# Redesigning a minibinder against a NIPSNAP domain-containing protein

The target was a NIPSNAP domain-containing protein from an Actinomycetota bacterium.

Target sequence: MTRIADVDYYEPKPGQAMAMLGQFAEAKALMIKAGASEVVVAQSQGGTSPGTFVFQVQYESGATFGATVDGLTTNQAWMEFWARISENPTATLVRHEMFTGVDI

Starting binder sequence: SSENSFEIDFPGADLSIEYKGPGQHRYFTPKALREAMRAIQKLNLEEAKKVLEKVRKALQILKKSKEPEDAELKFYLYLIFVELTHEILRVANQ

In silico complex, binder last:
Amino acid sequence: MTRIADVDYYEPKPGQAMAMLGQFAEAKALMIKAGASEVVVAQSQGGTSPGTFVFQVQYESGATFGATVDGLTTNQAWMEFWARISENPTATLVRHEMFTGVDI
Amino acid sequence: SSENSFEIDFPGADLSIEYKGPGQHRYFTPKALREAMRAIQKLNLEEAKKVLEKVRKALQILKKSKEPEDAELKFYLYLIFVELTHEILRVANQ
Repeated sequence: MTRIADVDYYEPKPGQAMAMLGQFAEAKALMIKAGASEVVVAQSQGGTSPGTFVFQVQYESGATFGATVDGLTTNQAWMEFWARISENPTATLVRHEMFTGVDI
Repeated sequence: SSENSFEIDFPGADLSIEYKGPGQHRYFTPKALREAMRAIQKLNLEEAKKVLEKVRKALQILKKSKEPEDAELKFYLYLIFVELTHEILRVANQ
């Protein structure tokens, strides 16, 4: 059973951090409704990129991941949300990483 | 093409993903997945949206399959689908 994490790193545009967080809250609700196992939003407080925000979506298996993708592609609210953020972004996607779990 | 087959070409790359029916995919490997991921990063917005729609349709075809060996291709196409959605977001922000 392969766990998956889809991790986005964002920098808010000047003056738009609260709008970005509002969009993260909406995205989290849509992802959970579609089947994601957990969504974590965090902000770096140190290291090489302090202040950068993380939006991480977790899936317990490939089946959960596929079901979530399917749910999003048939969800009108997701399509409308996605259109809004594509037309008027509040943040810059700095890095995107997808991980599969390593059992140890 | 047939109801149970698809081919996905990546504009600007010498790469295609081909599925000829249940249990009949012959050339999709972890290396091909990485090549697809690199090709996605070179697409413009229009190209990325077109490839995304092709991947969406391919996933609908693969959902019909009961063959265990098709599961890996289906998983790889879900990964590609998600990468395309992120690329569309990235390109739209430029």

Every structure and outcome here was computed by a prediction model, and none was measured at the bench.

1. With F81H and E83M in its third helix, the binder was predicted to bind about as well as the starting design, which remained the template. Binder F81 had rested against target V69 and T73, whereas histidine kept only V69. Methionine replaced the hydrogen bond from E83 to target H96 with nonpolar contact. A smaller ring at 81 and the loss of that bond both appeared tolerable.

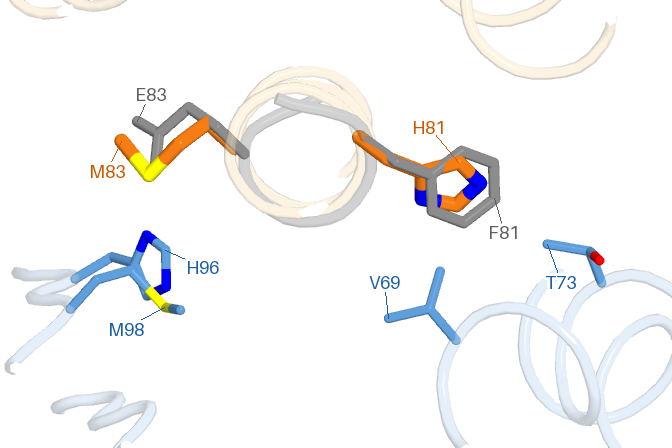
F81H and E83M are shown near target V69, T73, H96 and M98, with old side chains gray, new ones orange and target residues blue. The close-ups each come from a single predicted structure, whose polar contacts are dashed; the discussion ignores those that don't recur across predictions.

2. The L79I and L89E variant was, by prediction, about as good a binder as the template and was not kept. Isoleucine at 79 retained target M98 but lost F65. Glutamate at 89 left target I85, met W82 and hydrogen-bonded to Y10, while binder N93 lost target P89. The new polar bond may have offset the lost hydrophobic contact.

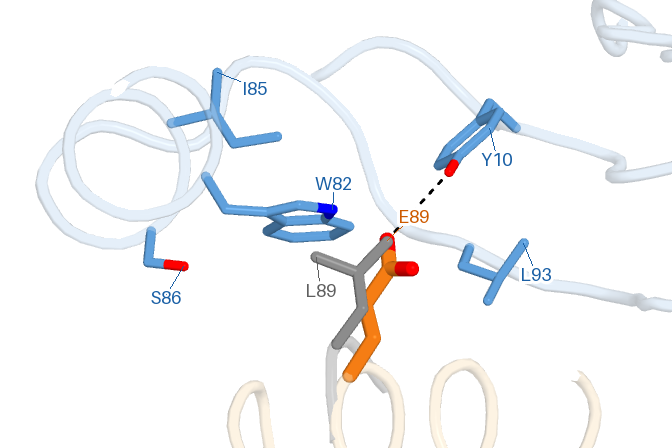
L89E is shown with target Y10, W82, I85, S86 and L93.

3. Next to the template, the M37I and V82I variant was modelled to bind about equally well, so nothing was carried forward. Position 37, in the first helix, made no lasting target contact in either form. The larger isoleucine at 82 added target V69 to the F65 and M98 already touched by valine. Binder R56 gained target T73 and M79, and F81 gained W78, but E83 lost its bond to H96. Added contacts did not guarantee a better prediction.

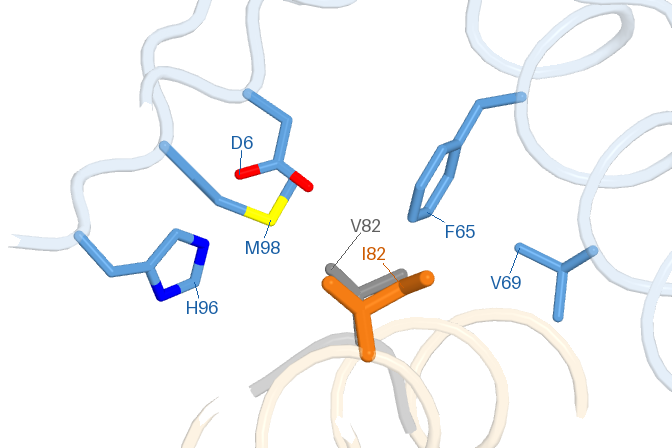
V82I is shown with target D6, F65, V69, H96 and M98.

4. F75V with V82L seemed to diminish predicted affinity, and the pair was discarded. Binder F75 had covered target I4, G62 and F65, while V82 lay against F65 and M98. The variant could not be placed reliably, so its contacts were unknown. Valine may have been too short to replace the ring, or leucine may have fitted poorly at 82.

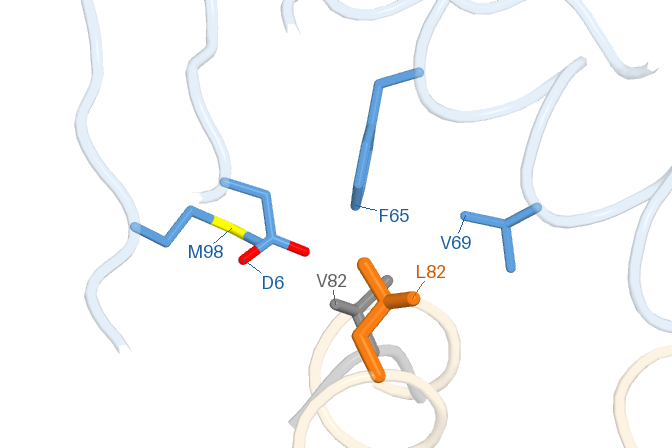
V82L is shown with target D6, F65, V69 and M98.

5. When the binder carried E83P and L89I, its computed affinity fell sharply, and the template stood. The bond from E83 to target H96 and the contact of L89 with target I85 could not be followed, because no trustworthy complex emerged. Proline lacks a backbone NH and disrupts helices, making it the likelier culprit in the middle of the third helix, although isoleucine could have contributed.

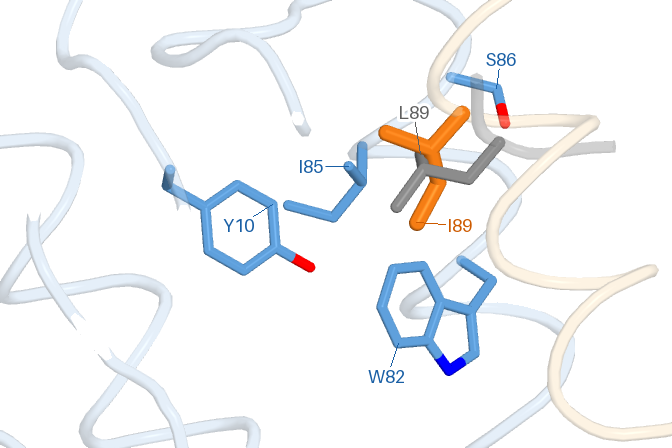
L89I is shown with target Y10, W82, I85 and S86.

6. For this binder, L79V with N93S was predicted to help binding, and the variant became the template. Valine at 79 kept leucine's contacts with target F65 and M98. Binder N93 had touched only target P89. Serine also lay against T92, hydrogen-bonded to the backbone of target L93, and used its own backbone to bond with K13 and T92. Its short side chain plausibly let the helix end nestle against the target's loop and strand, though neither substitution was tested alone.

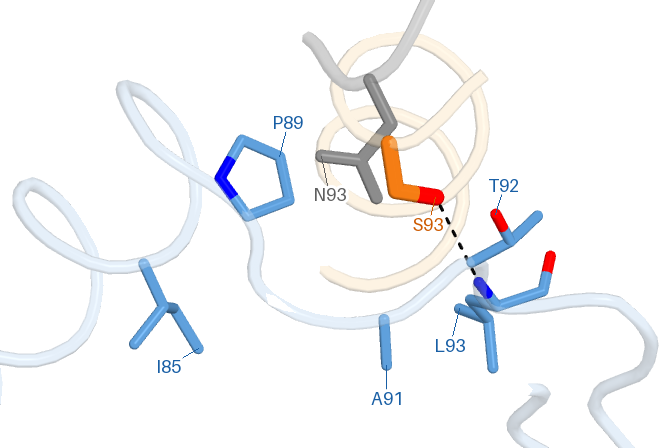
N93S is shown with target I85, P89, A91, T92 and L93.

7. With V82I and S93N, the binder was expected to bind less avidly, and both were dropped. Isoleucine again added target V69, and binder R56 gained a bond to the T73 backbone. Asparagine still touched target P89 and T92, but exchanged serine's bonds to K13, T92 and L93 for a bond to the A91 backbone. Since V82I had been tolerated in round 3, losing serine was the more probable cause.

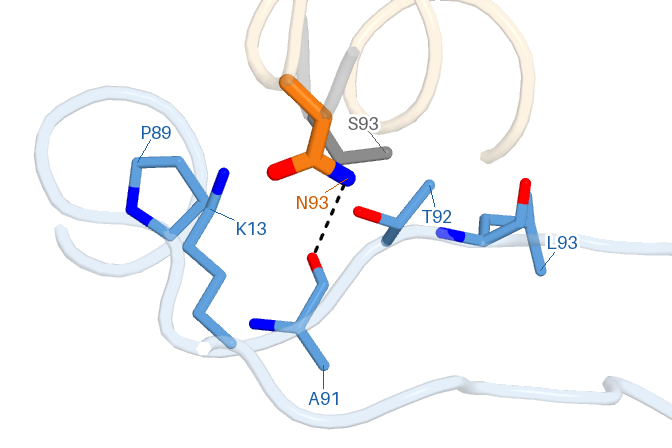
S93N is shown with target K13, P89, A91, T92 and L93.

8. The L52I and R90Y variant was a better predicted binder than the template and replaced it. Binder L52, in the second helix, had only grazed target W82, and isoleucine made no persistent contact. Tyrosine at 90 leaned on target L93, as arginine had. Elsewhere, binder Q60 bonded to target T73, F81 and T85 reached W78, and I88 lost W82. The substituted residues' own contacts did not explain the gain, which may have come from a subtle repositioning of the helices.

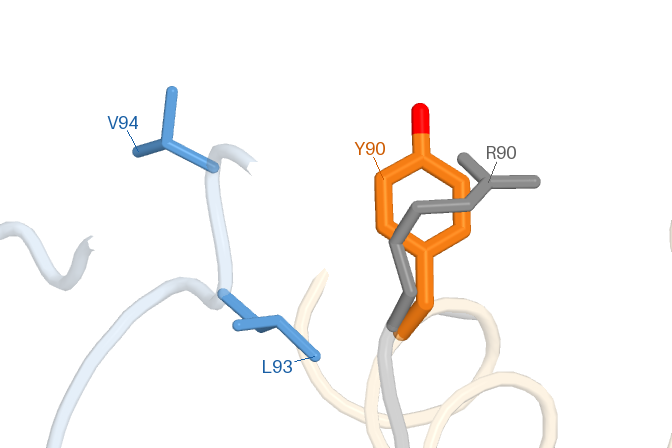
R90Y is shown beside target L93 and V94.

9. Compared with the template, the R56M and V82T variant bound about equally well in the model and was set aside. Methionine touched target T73 as arginine had, suggesting that charge mattered little at 56. Threonine, shaped like valine but more polar, kept target M98 and lost F65. Binder V79 also lost F65, Q60 its bond to T73, and T85 its contact with W78. Perhaps in compensation, F75 regained target G62 and E83 its bond to H96.

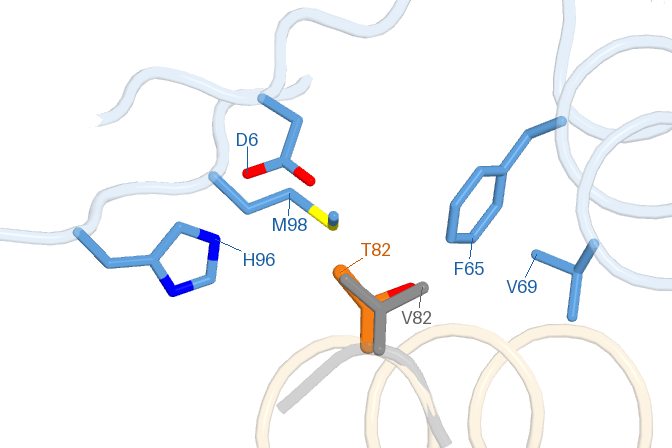
V82T is shown with target D6, F65, V69, H96 and M98.

10. F81V with Q94N seemed to diminish computed affinity greatly, so the template was retained. Binder F81 had spanned target V69, T73 and W78, but valine reached only V69. The shorter asparagine at the binder's terminus lost glutamine's bond to the target L93 backbone. Binder Q60, V82 and T85 also lost contacts, and gains that included a salt bridge from K63 to target D70 did not rescue the variant. Removing the ring may have left a gap against the target's helices, although Q94N could have shared the blame.

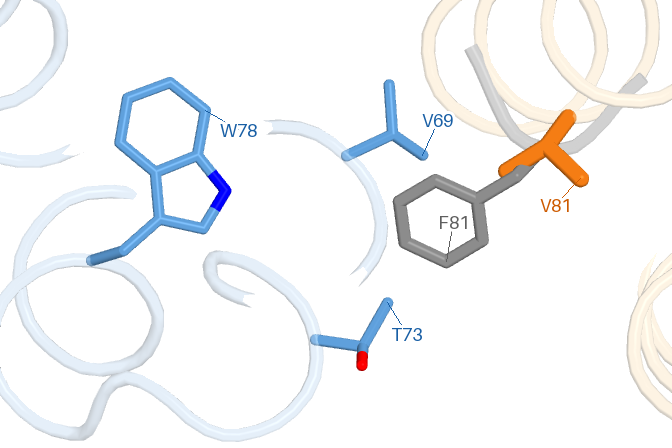
F81V is shown with target V69, T73 and W78.

11. When the binder carried Q60H and E83Q, its predicted affinity held roughly steady, and neither was adopted. Histidine lost the bond from Q60 to target T73 and found no stable replacement. Binder E83 had only brushed target H96 and M98, and glutamine brushed H96. Neither the bond at 60 nor the charge at 83 appeared essential.

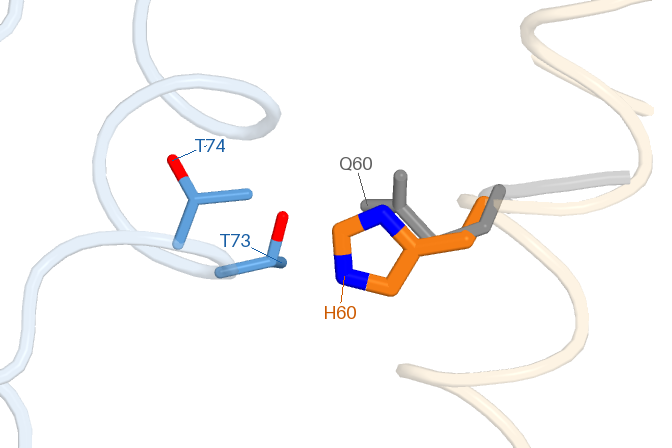
Q60H is shown beside target T73 and T74.

12. For this binder, F81Q with A92T hindered predicted binding severely and was rejected. The model gave no dependable placement from which to read new contacts. Flexible, polar glutamine was probably a poor substitute for the ring against target V69, T73 and W78. Threonine, bulkier and less suited to helices than alanine, may also have crowded target S86, which binder A92 had touched.

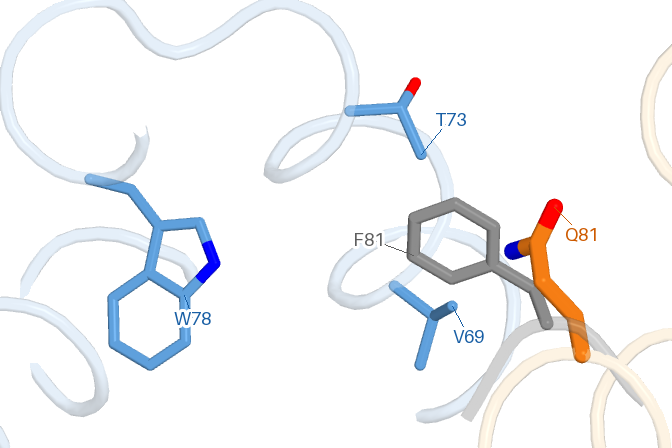
F81Q is shown with target V69, T73 and W78.

13. With F81S and V82H, the binder was expected to bind far less avidly, and the template stayed. Its position on the target became uncertain. Serine could hardly have covered target V69, T73 and W78, while histidine put a bulky polar ring where valine had met F65 and M98. Either change could have spoiled this largely hydrophobic center of the interface.

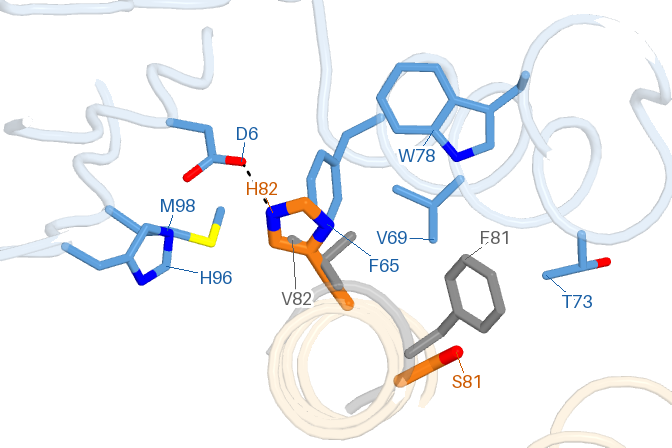
V82H and F81S are shown with target D6, F65, V69, T73, W78, H96 and M98.

14. The F81Y and L89G variant was a much worse predicted binder than the template and was abandoned, with no reliable binding arrangement found. In the template, binder L89 lay among target Y10, W82, I85 and L93. Glycine removed that side chain and probably loosened the helix. Tyrosine preserved the ring at 81 but added a hydroxyl near target V69, T73 and W78, whose cost could not be separated from that of glycine.

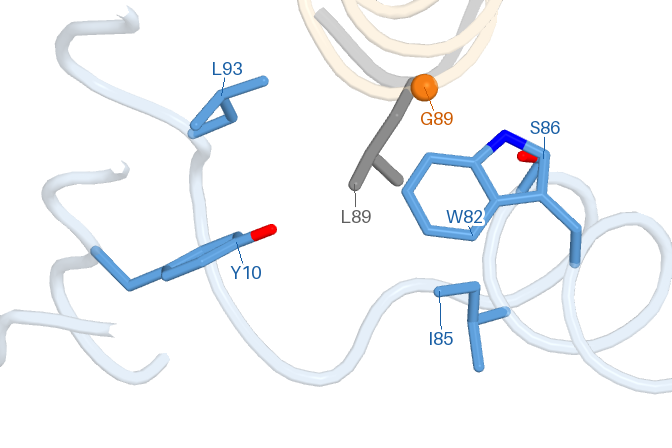
L89G is shown with target Y10, W82, I85, S86 and L93, with the variant laid onto the earlier design's pose.

15. Next to the template, the Y78R and Y90R variant was computed to bind better, and it became the new template. Arginine at 78 preserved tyrosine's contacts with target F65, G66 and V69, and turned a hydrogen bond with D70 into a salt bridge. Its long aliphatic stem and charged tip plausibly suited this nonpolar patch bordered by an acid. The restored R90 still touched target L93. Binder L59 gained target T73, H86 gained W82, Q60 shifted its bond to the T73 backbone, and Q94 lost its bond to L93. The salt bridge was a likely contributor, but the pairing left that unproven.

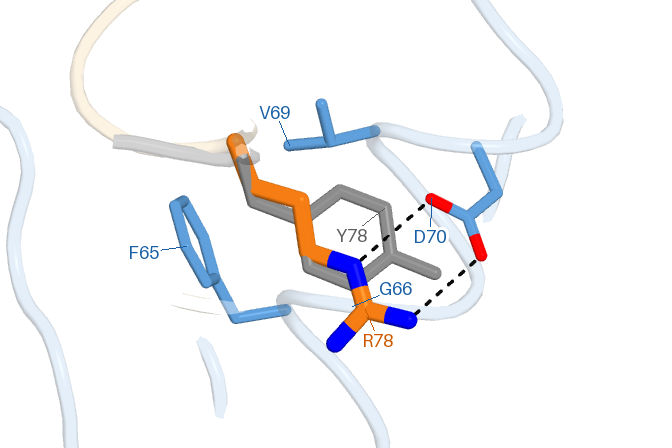
Y78R is shown with target F65, G66, V69 and D70.

16. K63R with V79L seemed to leave predicted affinity essentially intact, and the template was unchanged. Binder K63, in the second helix, had scarcely reached target D70, whereas arginine lay against it and bonded to its backbone. Leucine at 79 met target F65 and M98 just as valine had. Binder H86 lost target W82, and L89 lost S86. Tolerance of leucine further suggested that serine had driven the gain in round 6.

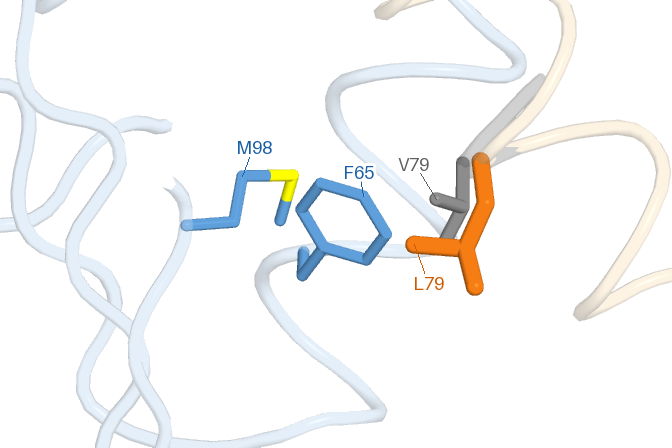
V79L is shown with target F65 and M98.

17. When the binder carried K50E and K63R, its expected affinity stayed about level, and the pair was not kept. Position 50 had no sustained target contact with either charge. R63 again touched target D70 and bonded to its backbone without evident benefit, perhaps because binder R78 already engaged that acid.

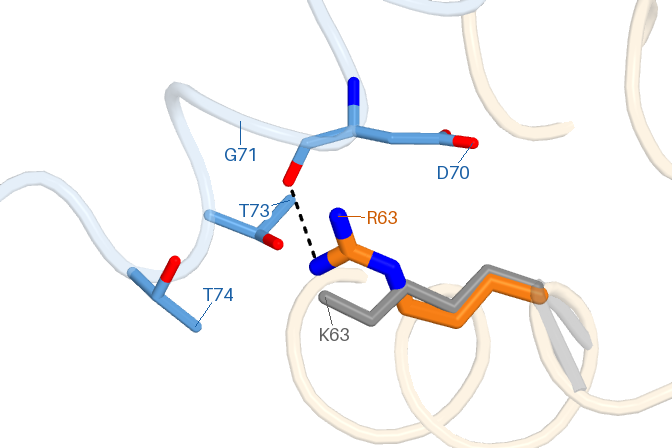
K63R is shown with target D70, G71, T73 and T74.

The best design was the template from round 15, which carried L52I, Y78R, L79V and N93S. Its interface was modelled with confidence, and it was predicted to bind far better than the starting design.

Final binder sequence: SSENSFEIDFPGADLSIEYKGPGQHRYFTPKALREAMRAIQKLNLEEAKKVIEKVRKALQILKKSKEPEDAELKFYLRVIFVELTHEILRVASQ

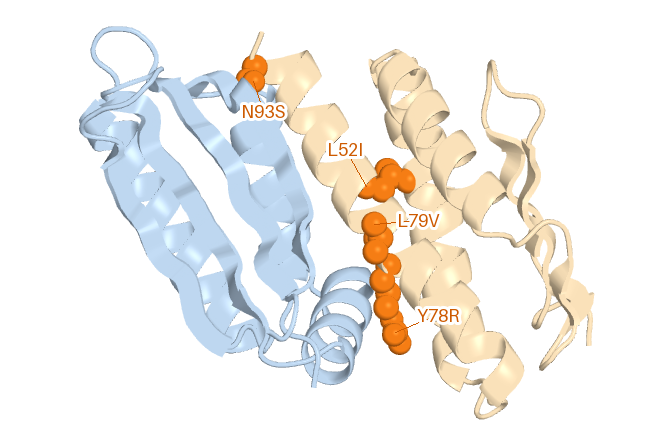
The whole final complex is shown with the target pale blue, the binder pale orange and the side chains that differ from the start as orange spheres.

For this target, the predictions favored an unbroken third helix with a hydrophobic face. Binder F75, V79 and V82 gathered around target F65, reaching I4 and M98 on the strands, while F81 covered V69, T73 and W78. Aliphatic residues suited 79, and valine, isoleucine or threonine could serve at 82. Phenylalanine was the safest choice at 81, with histidine tolerated on the starting design. Binder L89 filled the space among target Y10, W82, I85 and L93, although glutamate, which bonded to Y10, had also been accepted early on.

Around this core, the predictions favored arginine at binder 78 beside target D70, and serine at 93 against target K13, T92 and L93. Binder H86, which bonded to target D8, was never varied. Binder positions 56, 60, 63, 83 and 90 accepted alternatives. The changes to avoid, all inferred from paired substitutions, were proline or glycine within the third helix, loss of the ring at 75 or 81, and asparagine in place of serine at 93. Leucine or histidine at 82 and threonine at 92 also called for caution.